Engineer: How does a binder grip a site that mixes hydrophobic side chains, exposed backbone, charged groups and proline-rich loops? The target is a GyrI-like small molecule binding domain-containing protein from Eubacteriales, and the binder is a nanobody, numbered sequentially along its chain.

Target: MIKNQENAIEEETIVIVLDPGKLENPDLDLRYDLPARIETATAGAVRNGGYDYIDPPPDQPGPLMGLFLRTGEPAAGLWPKVLELLRRERFWGNDLSQSAEIYISPGPRAELADCVRVYPV

Starting nanobody: ELQLVESGGGLVQAGGSLTVSCAASGFTISSGSSGWSRQAPGKERELVAAIVSRGSTHLADTVKGRFTISRDNAKNTLYLQMNSLKPEDTAMYYCAKQEITGGYRTIYWGQGTQVTVSG

Predicted complex (target, then binder):
Amino acid sequence: MIKNQENAIEEETIVIVLDPGKLENPDLDLRYDLPARIETATAGAVRNGGYDYIDPPPDQPGPLMGLFLRTGEPAAGLWPKVLELLRRERFWGNDLSQSAEIYISPGPRAELADCVRVYPV
Amino acid sequence: ELQLVESGGGLVQAGGSLTVSCAASGFTISSGSSGWSRQAPGKERELVAAIVSRGSTHLADTVKGRFTISRDNAKNTLYLQMNSLKPEDTAMYYCAKQEITGGYRTIYWGQGTQVTVSG
Repeated sequence: MIKNQENAIEEETIVIVLDPGKLENPDLDLRYDLPARIETATAGAVRNGGYDYIDPPPDQPGPLMGLFLRTGEPAAGLWPKVLELLRRERFWGNDLSQSAEIYISPGPRAELADCVRVYPV
Repeated sequence: ELQLVESGGGLVQAGGSLTVSCAASGFTISSGSSGWSRQAPGKERELVAAIVSRGSTHLADTVKGRFTISRDNAKNTLYLQMNSLKPEDTAMYYCAKQEITGGYRTIYWGQGTQVTVSG
């Protein structure tokens, strides 16, 4: 389920890519829990923009999960706060900072190919 | 084989300017996202500037207003113009090219060029 009706023309995008195969406790509720925790941790500056599946590498059997977040503030100033949250907290027992990727885009809606990976650098 | 070669680093006085370049071979620099990251001693590597395929740019807050990223597609070269340099800009500067192919998400890195800002 993807929420894509926001007035996001001026917003930027933060994408978190999760690989369930690299999590000790993969749980699909991460697609809801993680955006909610990020919204709280950023005082509403970063908001849930939905999720989508991302194609895996050709030799991997399952899809990756992309969590698309929206912000009206510069993503360059916010994604480090997101990373800090992943490093400090456990989500369903997972240390998400060990395998998650973080991407940013200067636009409100972006495919991953149009984003820039900022973590891991 | 993808290859990125940085040049143009050096020693510069605070308040000065410097341009670093990144020559790409084995791919088209404008296909996807490319950019500059930097790493100072004892610190994590950080994104400095990026330019996406369609030409939109992104700058870290710490360099906004002072640095400009650009590319020359005819020369297959990425540039970072650094103005009003500060000692805290001292770092190894790395060119990077993001490649997303068939689900693989790969970043290719150059070897880096040192920028040292004195004073």

Analyst: All the structures and outcomes here are computed, and none has been checked by experiment. In the starting model, the binder's CDR1, CDR2 and framework meet the target around I104, P106 and V116, with further framework contact at target V121. CDR3 spans target P57, E101, L112 and R117.

Engineer: Each round is compared with the parent sequence, the best design so far. Does S33->W in CDR1 leave binding intact?

Analyst: No, it impairs predicted binding. Binder S33 rests against target V116 and hydrogen-bonds to the backbone of target C115. The tryptophan variant has no reliable pose, so crowding by its large ring is only an inference.

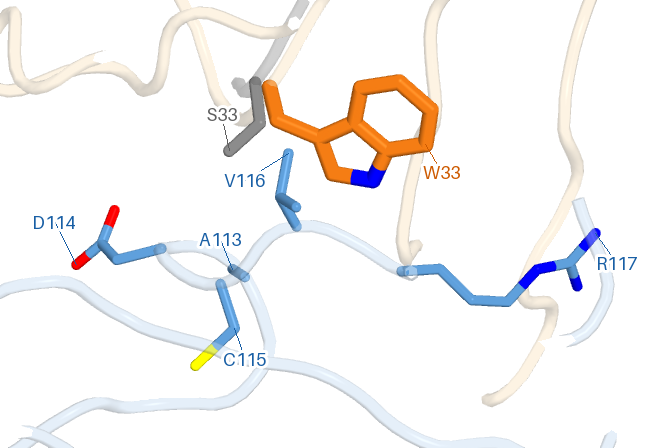
S33->W, with the old side chain gray, the new one orange, and target residues including C115 and V116 blue. Dashes in these pictures mark polar contacts in a single prediction; the discussion ignores those that don't recur across predictions.

Engineer: Should V52->Y in CDR2 bind worse than the parent sequence?

Analyst: Yes, it is predicted to. Binder V52 only grazes target P106, D114 and V116. With tyrosine the binder cannot be placed confidently, perhaps because the gap is too small for a rigid ring.

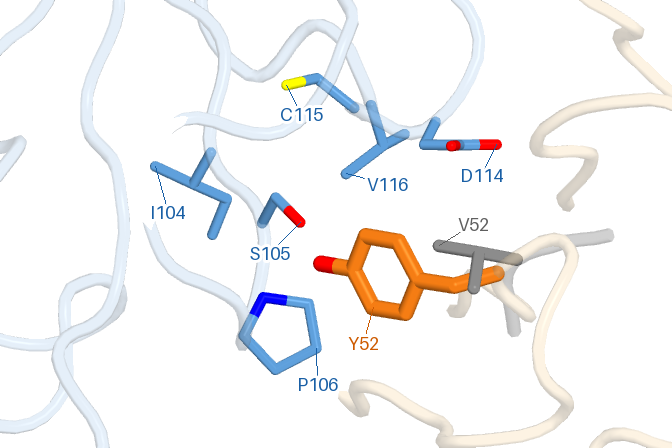
V52->Y beside target P106, D114 and V116.

Engineer: Would G103->K + Y104->R + R105->Y in CDR3 raise or lower binding?

Analyst: Lower it, the prediction says. In the parent sequence, G103 skims target D55 to P57, Y104 lies against target P57 and P58, and R105 forms a salt bridge with target E101 while also contacting target Y103 and L112. No dependable pose emerges for the variant, and the blame cannot be divided among the changes.

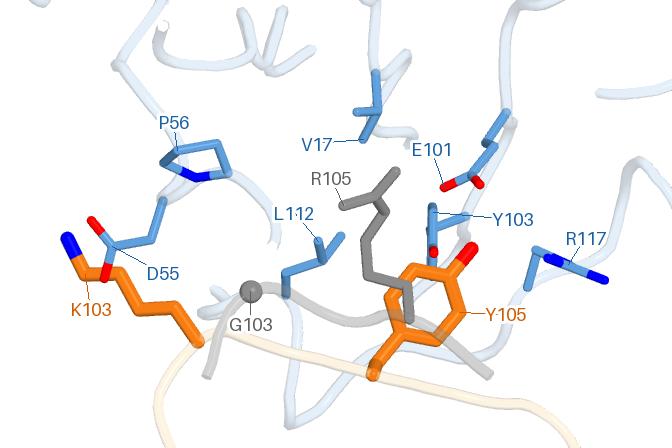
R105->Y + G103->K laid onto the parent's pose, near target D55, P56, E101 and Y103.

Engineer: Is Q98->E in CDR3 worth synthesizing for tighter binding?

Analyst: No, it is expected to bind worse. Binder Q98 touches target Y103 and hydrogen-bonds to the backbone of target C115 and R117. The variant's pose is uncertain, but glutamate lacks the amide's hydrogen-bond donor and adds a charge, which may suit that backbone poorly.

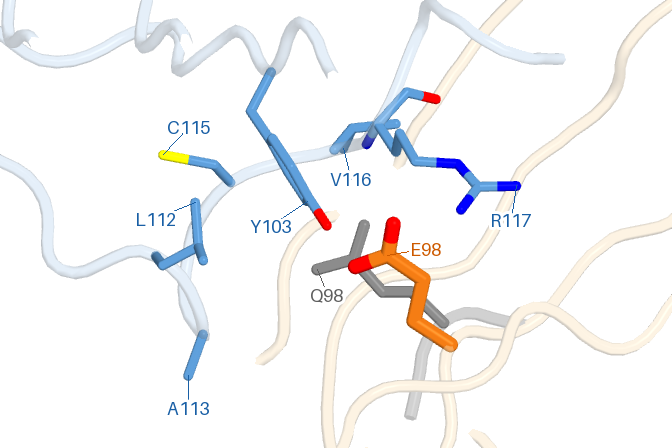
Q98->E laid onto the parent's pose, near target Y103, C115 and R117.

Engineer: Is Q98->Y likely to gain or lose affinity?

Analyst: It is predicted to lose a great deal. Again there is no trustworthy pose. A bulky phenol probably cannot reproduce the way glutamine's slim amide meets the target backbone.

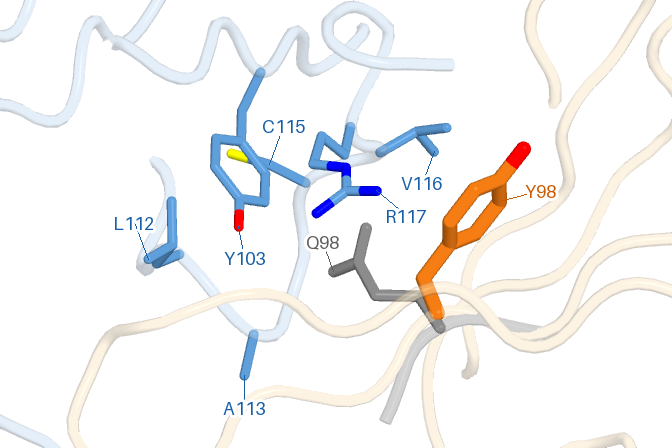
Q98->Y laid onto the parent's pose, near target Y103, C115 and R117.

Engineer: Should I prioritize H58->Y in CDR2?

Analyst: Yes, predicted binding rises, and this becomes the parent sequence. Tyrosine sits against target A76 and I104 just as histidine does, while binder Q98 loses contact with target Y103. The larger ring may cover the nonpolar patch better, though the contacts alone do not explain the gain.

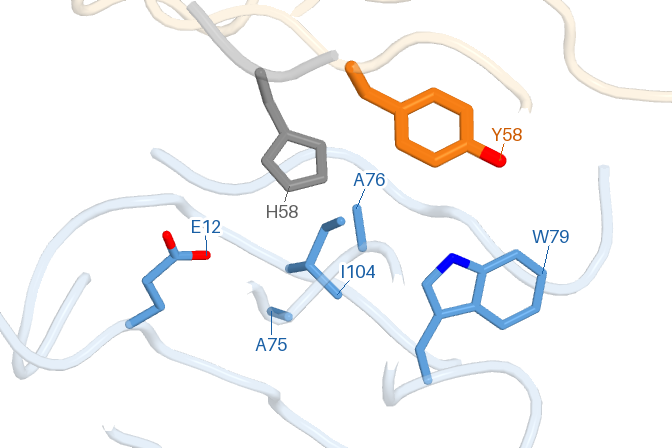
H58->Y beside target A76, W79 and I104.

Engineer: Does V52->L leave binding intact?

Analyst: Yes, and it improves it in the model, so L52 is carried forward. Where valine only brushes target P106, D114, C115 and V116, leucine nestles against them all and reaches target S105. Its extra length and flexibility seem to fill a gap that tyrosine may overfill.

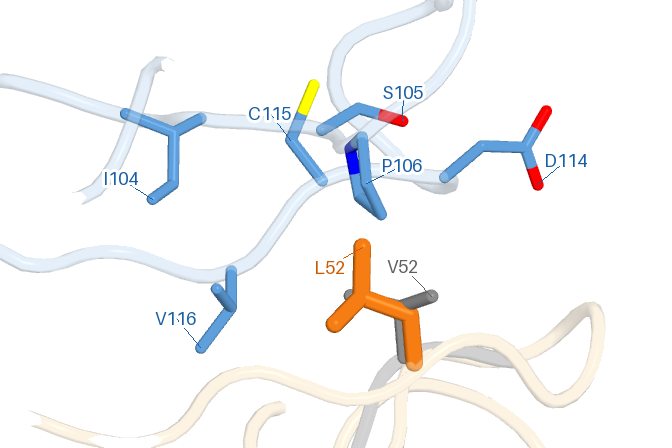
V52->L among target S105, P106, D114, C115 and V116.

Engineer: Should I29->L + S33->V + Y58->I, across CDR1 and CDR2, bind worse than the parent sequence?

Analyst: No, it is predicted to bind better, and all three changes are kept. Binder position 29 has no stable target contact either way. V33 stays against target V116 but gives up serine's hydrogen bond. I58 keeps target I104 and trades target A76 for P106 and V116. Elsewhere, binder I100 gains target A113, binder L52 loses target C115, and binder S56 loses target P106. A better hydrophobic fit is plausible, but no single change can take the credit.

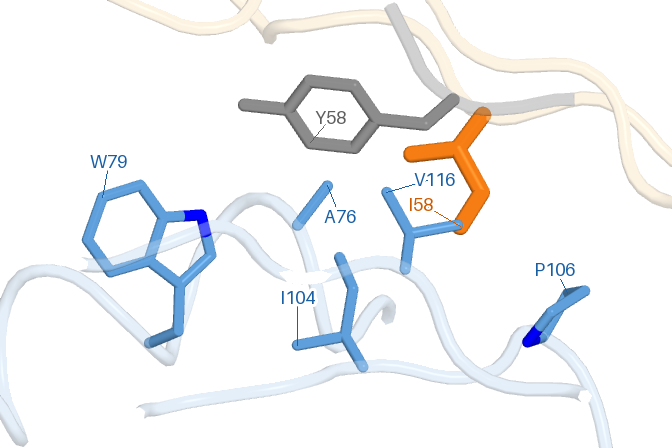
Y58->I beside target A76, I104, P106 and V116.

Engineer: Would V33->F raise or lower binding?

Analyst: Lower it sharply, by the prediction. Valine leans on target V116, whereas the phenylalanine variant has no convincing pose. Together with the tryptophan result, this suggests too little room for an aromatic ring.

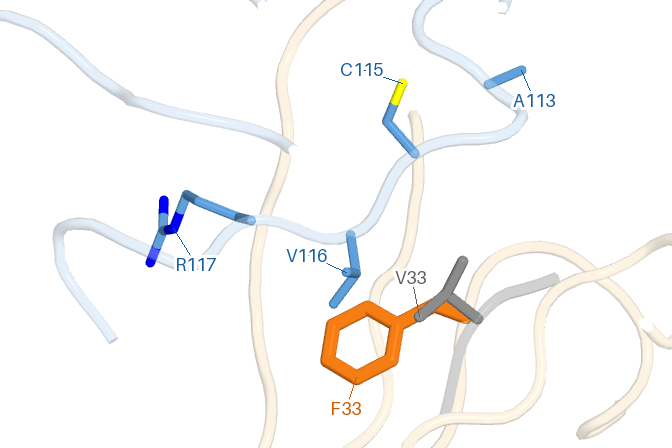
V33->F beside target C115, V116 and R117.

Engineer: Is I107->Y in CDR3 worth making?

Analyst: No, its computed binding is weaker. Both side chains lie against target R117. Binder I100 and R105 gain contacts with target Y103, and binder G103 gains a backbone hydrogen bond to target D55, but framework W109 comes off target V121. That loss may outweigh the additions.

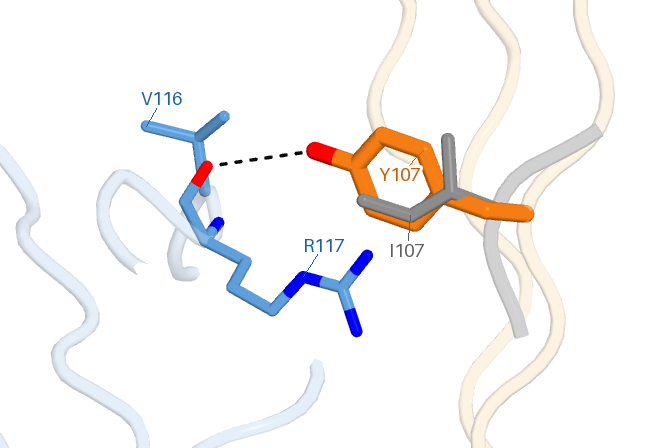
I107->Y beside target V116 and R117.

Engineer: Is G103->M likely to gain or lose affinity?

Analyst: It is expected to lose some. Glycine hardly reaches the target loop, while methionine presses against target D55, P56, P57 and P58. The added contact does not explain the decline; CDR3 may depend on glycine's backbone freedom.

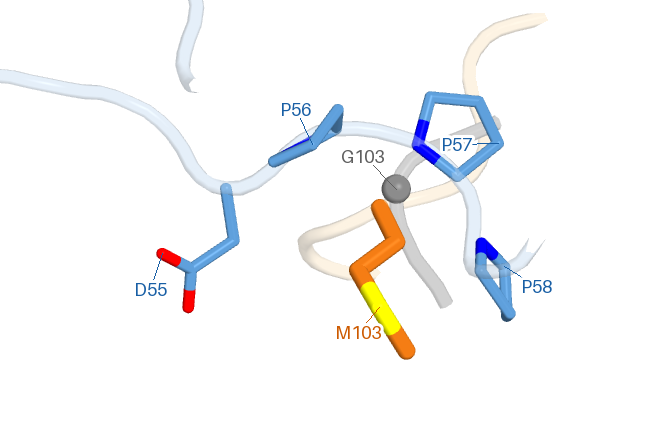
G103->M along target D55 to P58.

Engineer: Should I prioritize L52->G?

Analyst: No, predicted binding falls steeply. In the current parent sequence, L52 rests on target P106, and without that side chain no reliable pose appears. Glycine probably leaves a hole and may loosen CDR2.

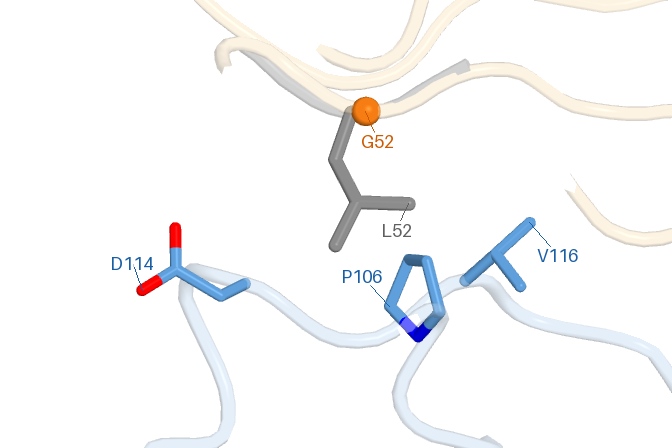
L52->G beside target P106, D114 and V116.

Engineer: Does G102->I in CDR3 leave binding intact?

Analyst: No, it weakens modelled binding. Glycine lightly touches target P56 to P58. Isoleucine settles against target D55 instead, and binder Y104 loses target P57. A branched side chain may shift CDR3 on the prolines, with little in return from an acidic partner.

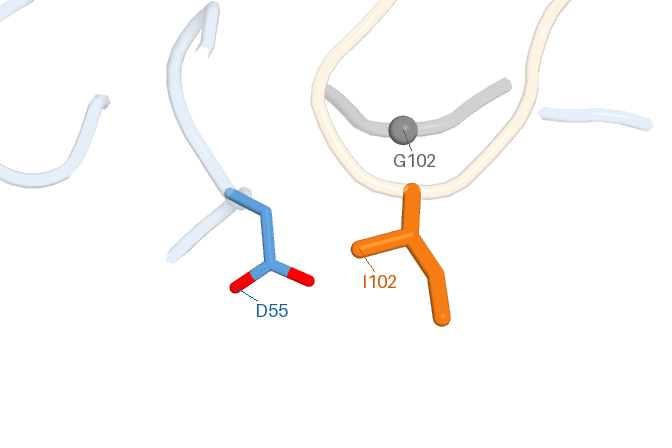
G102->I beside target D55.

Engineer: Should R105->Y alone bind worse than the parent sequence?

Analyst: Yes, far worse in the prediction. The salt bridge to target E101 gives way to contact with target R117. Binder I100 gains target Y103, but binder I107 loses target R117, and framework E44 loses its salt bridge to target R87. The new packing apparently cannot replace the charge pairs.

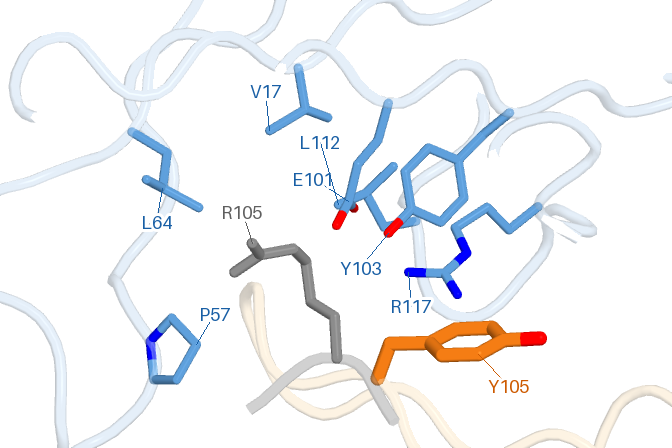
R105->Y among target E101, Y103, L112 and R117.

Engineer: Would G103->K alone raise or lower binding?

Analyst: It is predicted to lower it greatly. Lysine lies on target P57 and P58, making firmer contact than glycine, and binder Y104 loses target P57. It forms no salt bridge with nearby target D55. As with methionine, lost flexibility may matter, and lysine may also displace the neighbouring tyrosine.

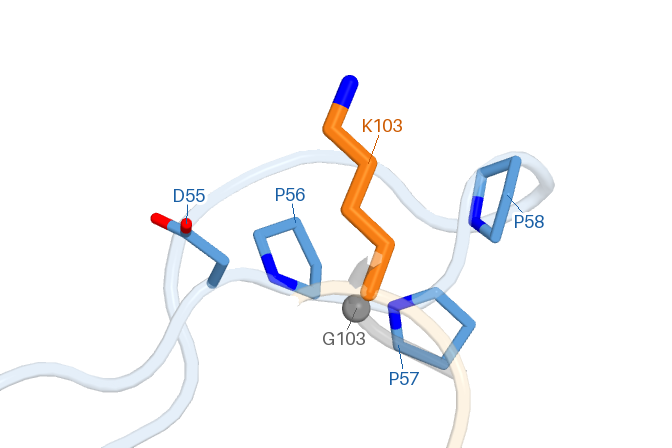
G103->K along target D55 to P58.

Engineer: Is I100->A + G102->V + R105->Y in CDR3 worth synthesizing?

Analyst: No, it is expected to bind far worse. Binder A100 keeps target A113 but loses target L112, and binder V102 grazes target D55 instead of the prolines. Binder Y105 meets target Y103, L112 and A113, hydrogen-bonding to the backbone of the last two, but the salt bridge to target E101 is gone. Since R105->Y alone is so costly, it could account for much of this.

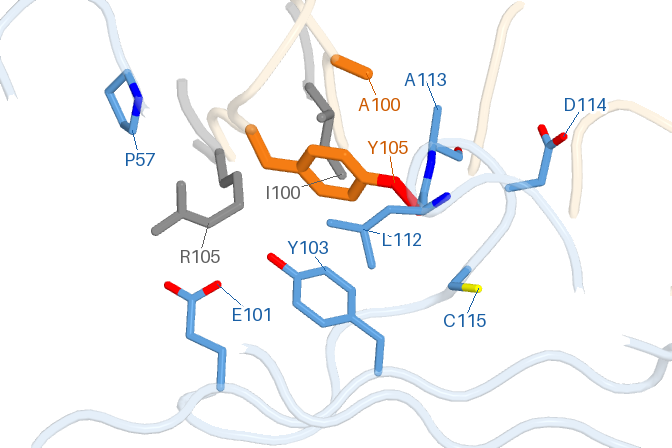
R105->Y + I100->A near target E101, Y103, L112 and A113.

Engineer: Is I58->T likely to gain or lose affinity?

Analyst: The model expects a loss. Isoleucine spans target I104, P106 and V116, while threonine retains only I104. It is probably too short and polar to cover the patch, so the parent sequence stands.

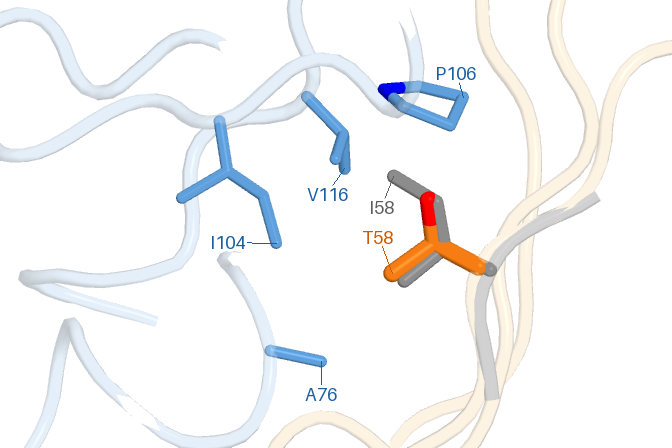
I58->T beside target I104, P106 and V116.

Engineer: Which design ranks highest overall?

Analyst: The one from round eight, carrying I29->L + S33->V + V52->L + H58->I relative to the start. Its predicted binding is far better than the starting design's, with moderate confidence in the modelled interface.

Final nanobody: ELQLVESGGGLVQAGGSLTVSCAASGFTLSSGVSGWSRQAPGKERELVAAILSRGSTILADTVKGRFTISRDNAKNTLYLQMNSLKPEDTAMYYCAKQEITGGYRTIYWGQGTQVTVSG

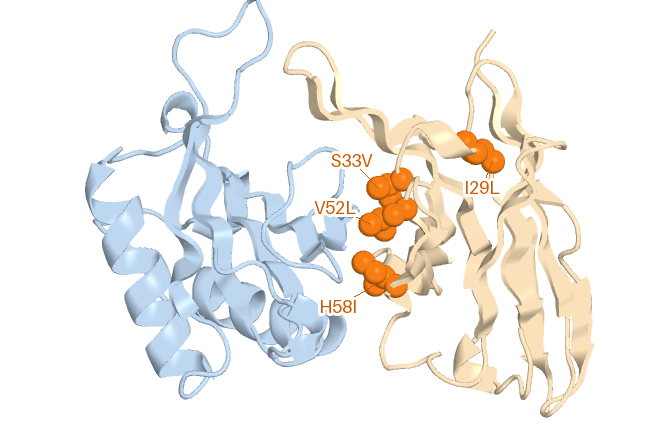
The whole final complex, with the target pale blue, the binder pale orange, and side chains that differ from the start as orange spheres.

Engineer: So what does this target want from a binder?

Analyst: The predictions favor medium-sized aliphatic side chains over target I104, P106 and V116. Binder V33, L52 and I58 supply them, helped by L47 and A50. Leucine at 52 has the clearest support, since V33 and I58 arrive in a combined change.

They also favor specific polar partners: the amide of binder Q98 for the backbone of target C115 and R117, binder R105 for target E101, and binder E44 for target R87. Around these, binder I100 covers target L112 and A113, binder Y104 covers target P57 and P58, binder I107 meets target R117, and framework R45 and W109 meet target V121.

The predictions argue against aromatic rings at binder positions 33, 52, 98, 105 and 107, glutamate at 98, glycine at 52 and threonine at 58. They prefer glycine at binder 102 and 103, even though larger side chains there can touch the target more firmly.